The target, a bacterial SRPBCC family protein: MSGGREMAHGEVSEVIPASAAEVFELLHDYGRRLSWDTLLSAAYLDDGFTEAGKGVTSVCVGRRSLGSLALRTVYVSFDPPKVAAVKLIDSPPFFGEWAASIRHTDLSPGESRVTYTFQFTVRPGWLRWALEPIMAVVFHWETRKRLRALRNHFAARRAGAPPP

The starting design, a 67-residue minibinder: QNVQDIDSENLSPEDYQAFLRWVKEQAASGELSPLEIQHEIFRAMFKNDPDESAVLEAYFARAFAAQ

The site centred on a largely hydrophobic helical stretch of the target, from W126 to W141, followed by the charged E142 and K145. Target loops added P93, F94 and the more polar segment from R63 to G67. The binder met this surface with three helices and two loops. All structures and changes in binding described here were computed by a model, not measured.

The first step was E52→M, in the binder's third helix. The glutamate had formed a salt bridge with target R63 and lain against W141 and the similarly charged E142. The predicted effect was large and positive, and the change was carried forward. Methionine contacted target V138, W141 and E142, probably trading charge repulsion for hydrophobic packing. Elsewhere, binder E9 gained a salt bridge with target R64, while binder S8 lost a backbone hydrogen bond to target G67.

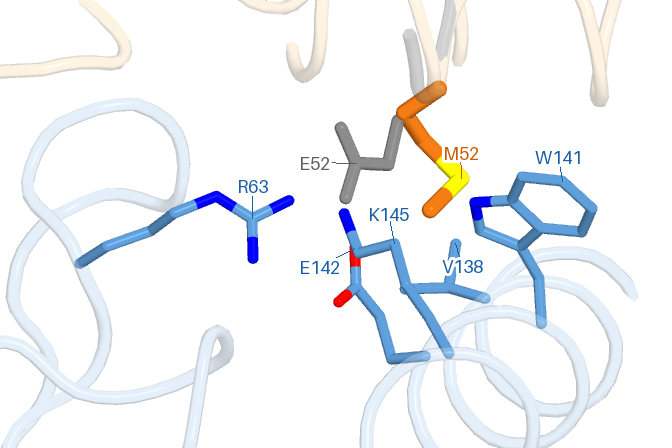
E52→M, with the old side chain in gray, the new one in orange, and target R63, V138, W141, E142 and K145 in blue. Only one of the repeated predictions is pictured each time, with dashes for its possible hydrogen bonds; some don't hold up in repeat predictions, and the text doesn't count them.

Next came Q38→A + L56→E. In the binder's second helix, Q38 had hydrogen-bonded to the backbone of target W129 and touched A130 and I134; in the third, L56 had covered target I134, V137 and V138. The pair made a far poorer predicted binder than the best design so far. Alanine only grazed the target, and glutamate held no lasting contact. Either loss could have been responsible.

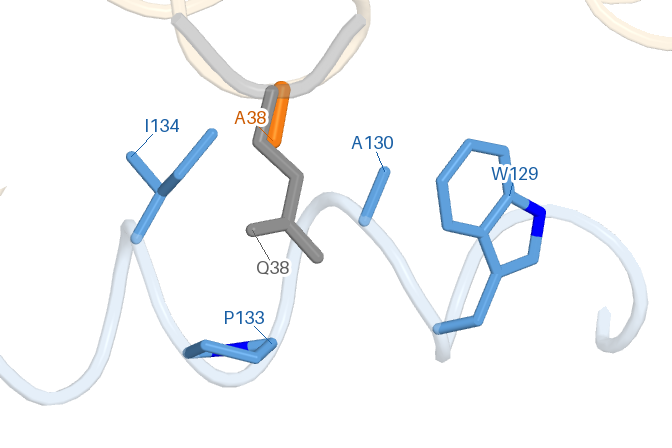
Q38→A beside target W129, A130, P133 and I134.

E9→K reversed the charge of the binder loop residue that lay against target R64 and S65 and paired with the arginine. This was predicted to weaken binding. Lysine found no consistent partner, so the lost salt bridge was the likely cost.

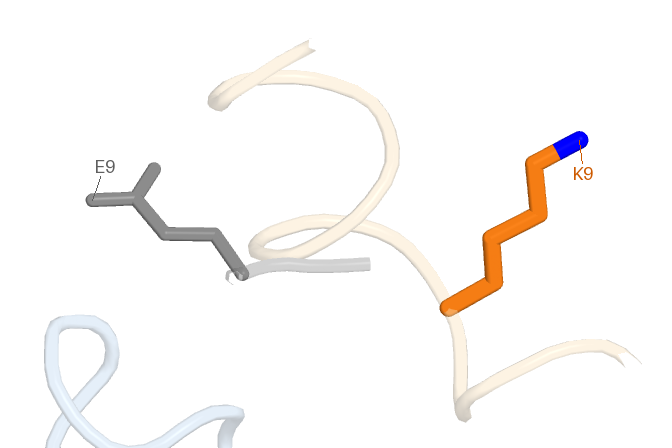
E9→K, with the old binder laid onto the new pose and no target residue near enough to draw.

E9→L put a hydrophobic side chain in place of the same partner of target R64. The predicted effect was negative. Leucine merely brushed target L66, although binder Y16 gained a hydrogen bond to the backbone of target R123. Together, the two replacements suggested that the acid itself mattered.

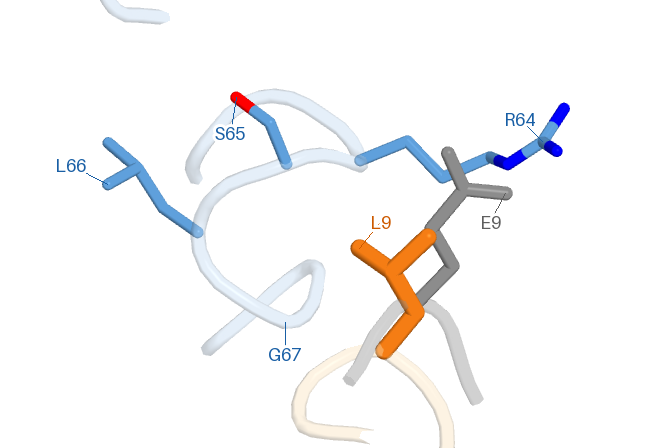
E9→L near target R64, S65, L66 and G67.

D49→R altered the loop before the binder's third helix, where aspartate had made a salt bridge with target R63 and a hydrogen bond to S65, close to E142. Predicted binding weakened greatly. Arginine bonded to the backbone of target S65, but the bridge disappeared, as did some packing elsewhere. A positive charge probably suited the neighbourhood of R63 poorly.

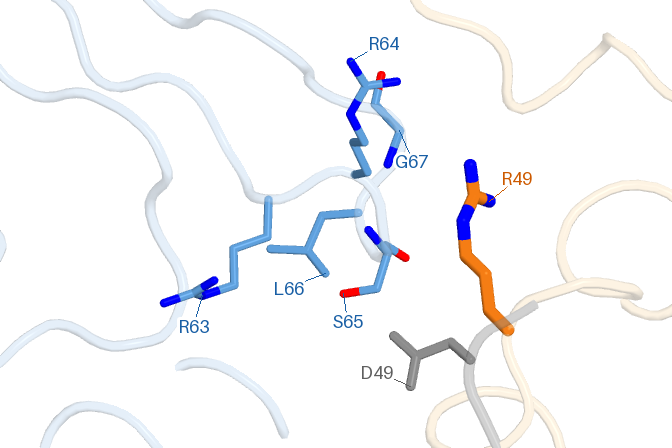
D49→R with the target loop from R63 to G67.

Q38→M replaced the glutamine bonded to the backbone of target W129 with a nonpolar side chain of similar length. The result was a much poorer predicted binder. Methionine still touched target I134 but lost A130 and could not donate the hydrogen bond, which suggested that filling the space was not enough.

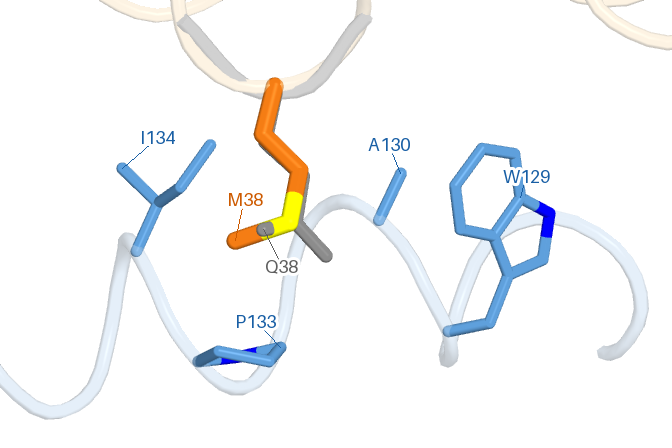
Q38→M among target W129, A130, P133 and I134.

In the binder's first helix, A27→Q lengthened a residue that had only just reached target W129. The predicted effect was neutral, and alanine stayed. Glutamine rested more fully on the tryptophan, but that contact apparently added little.

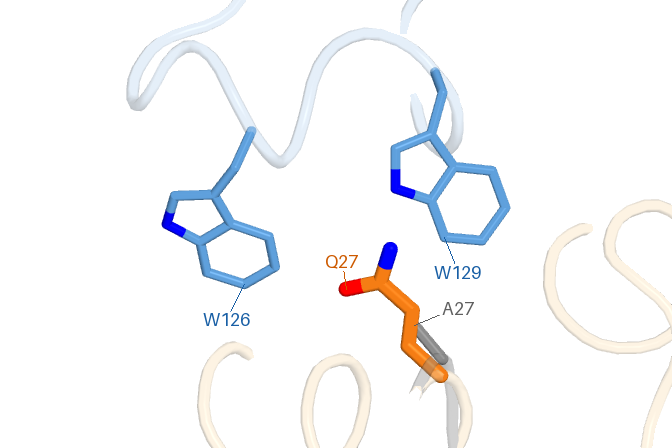
A27→Q next to target W126 and W129.

V55→L enlarged a third-helix residue lying against target W141. Predicted binding was essentially unchanged, and the change was set aside. Leucine kept that contact. Binder F42 gained target L131 and M135 while binder L56 lost target I134 and V137, so gains and losses may have cancelled.

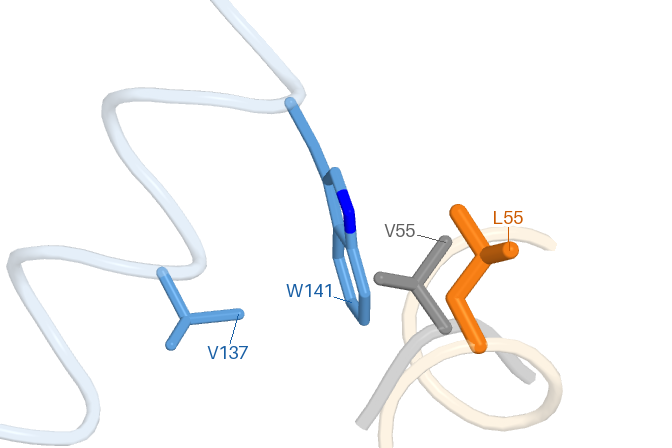
V55→L with target V137 and W141.

K24→R exchanged one basic residue for another where the first helix met target W126. This made no appreciable difference to predicted binding, and lysine remained. Arginine lay against the same ring, presumably serving equally well with its long side chain.

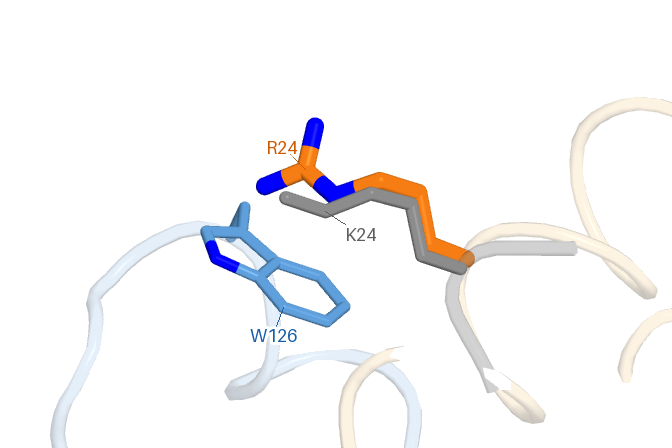
K24→R beside target W126.

Q38→V placed a short, branched residue where glutamine had reached target W129, A130 and I134. The predicted effect was strongly negative. The model could not place this binder reliably, so no new contacts could be read. Valine's side chain cannot hydrogen-bond and is less suited to helices, and either property might have contributed.

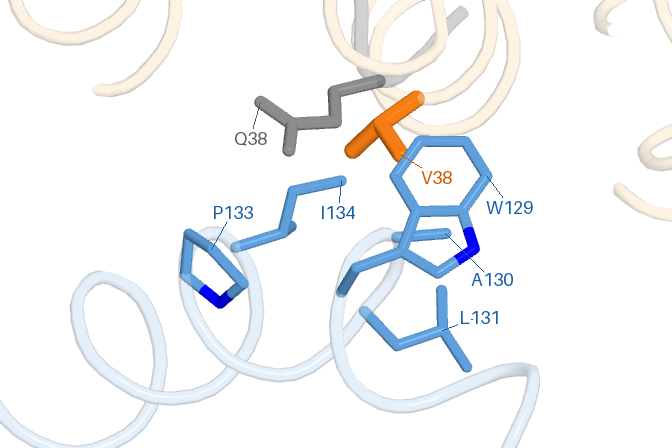
Q38→V, laid onto the earlier design's pose, with target W129, A130, L131, P133 and I134.

D49→E lengthened the acid that engaged target R63 and S65. The variant was a comparable predicted binder and was not adopted. Glutamate preserved both the salt bridge and the hydrogen bond and also touched target L66, suggesting that charge mattered more than exact length.

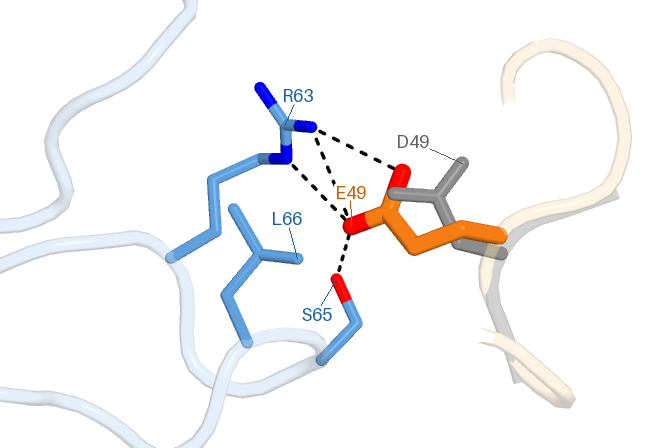
D49→E near target R63, S65 and L66.

D49→L made that same partner of target R63 and S65 nonpolar. It was predicted to weaken binding sharply. Leucine sat against target S65 and L66 with neither polar interaction. Across the variants at this position, pairing with R63 seemed to outweigh any repulsion from target E142.

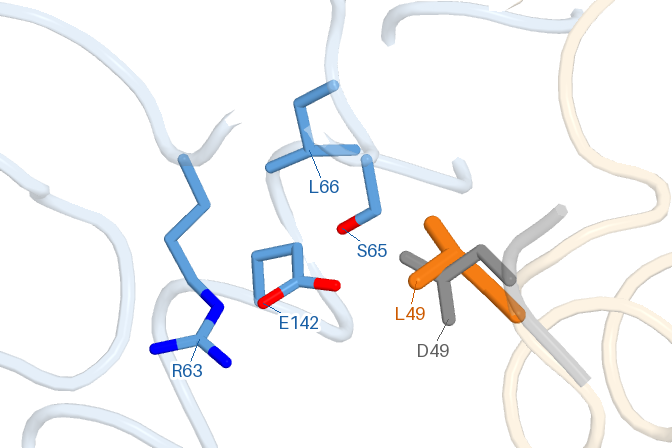
D49→L with target R63, S65, L66 and E142.

Q38→R brought a long, charged side chain to the position that bonded to target W129 and touched A130 and I134. Predicted binding held level, so glutamine stayed. Arginine kept the backbone hydrogen bond and both contacts, and also reached target P133. It was the only tolerated replacement here and the only one with a side-chain donor, which pointed to that bond as the likely requirement.

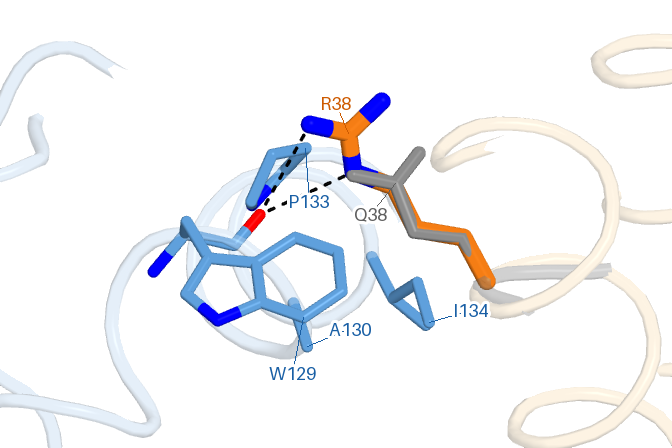
Q38→R alongside target W129, A130, P133 and I134.

L56→H put a polar ring where leucine had covered target I134, V137 and V138. This gave a poorer predicted binder. Histidine retained the valines, but both it and binder F60 lost target I134. An aliphatic side chain probably matched this hydrophobic patch better.

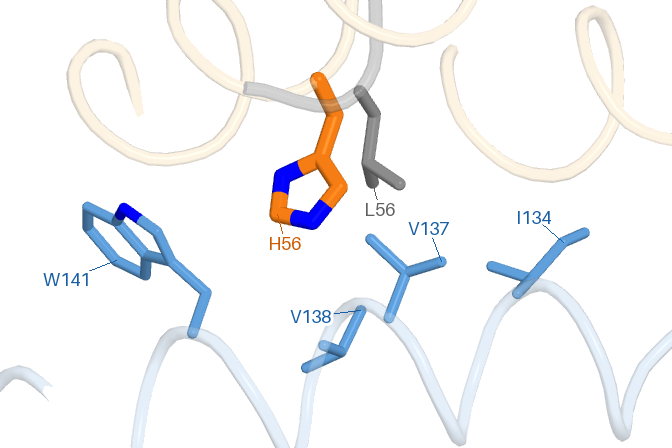
L56→H with target I134, V137, V138 and W141.

The next step combined S8→F + D51→E. Binder S8, in a loop, had skimmed target L66 and G67, while D51, in the third helix, had lacked a regular partner. The predicted effect was positive, and the pair entered the best design so far. Phenylalanine made only glancing contact with target G67 and F94. Glutamate lay against target W141 and K145, hydrogen-bonding to the first and forming a salt bridge with the second, and binder V23 gained target W129. The longer acid's reach may have helped, but neither change was tried alone, so neither could be credited.

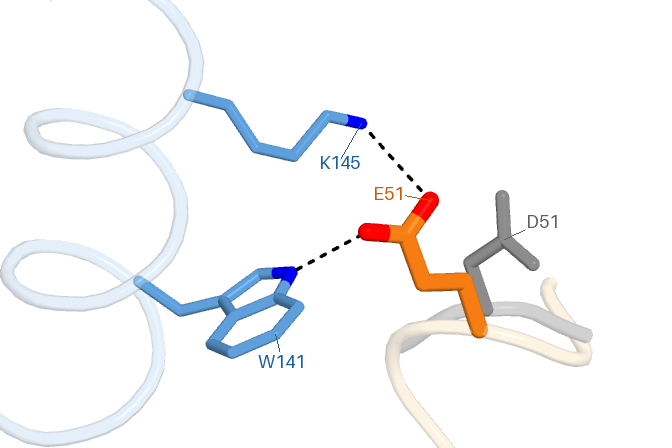
D51→E beside target W141 and K145.

F42→A removed an aromatic ring from the second helix, where it had touched target I134. The change was predicted to strengthen binding and was kept. Alanine still contacted I134, so the contacts did not explain the gain; relief of crowding was one possibility.

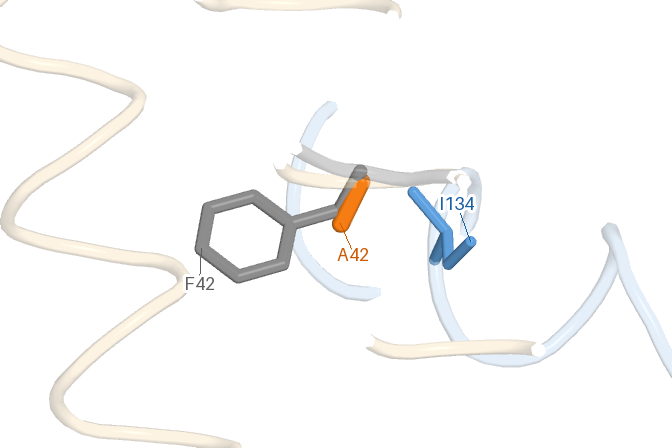
F42→A next to target I134.

The best design overall carried S8→F + F42→A + D51→E + E52→M. It was a far better predicted binder than the start, with a confidently modelled interface.

Its sequence: QNVQDIDFENLSPEDYQAFLRWVKEQAASGELSPLEIQHEIARAMFKNDPEMSAVLEAYFARAFAAQ

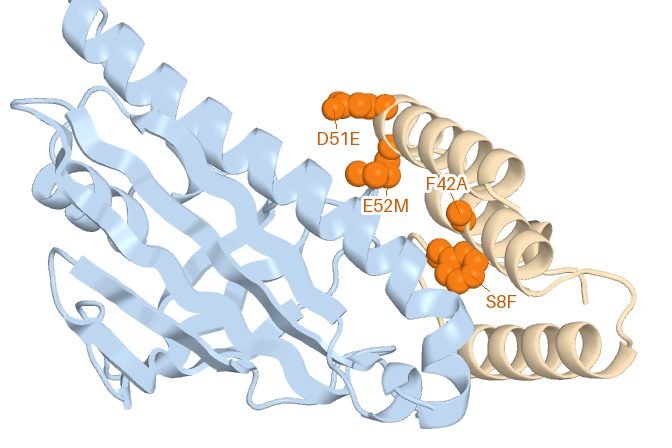
The whole final complex, with the target in pale blue, the binder in pale orange and the side chains that differ from the start as orange spheres.

Against this target, the predictions favored a broad hydrophobic interface with a few specific polar contacts. Binder L11, Y16, F19 and M45 gathered around target F94, while binder L20, V23, K24, P34 and I37 covered target W126 and W129. Binder I41, F46, V55, L56 and Y59 continued the packing along target L131 to W141. Within this surface, the preferred residues were methionine over glutamate at binder position 52, leucine at 56 and the small alanine at 42.

The favored polar groups were an acid at binder position 9 for target R64, an acid of either length at 49 for target R63, and a hydrogen-bond donor at 38, glutamine or arginine, for the backbone of target W129. Glutamate at binder position 51 and phenylalanine at 8 were favored as a pair, whereas larger side chains at 24, 27 and 55 brought no predicted gain. The predictions argued against removing or reversing the charge at 9 or 49, giving up the donor at 38, or making 56 polar.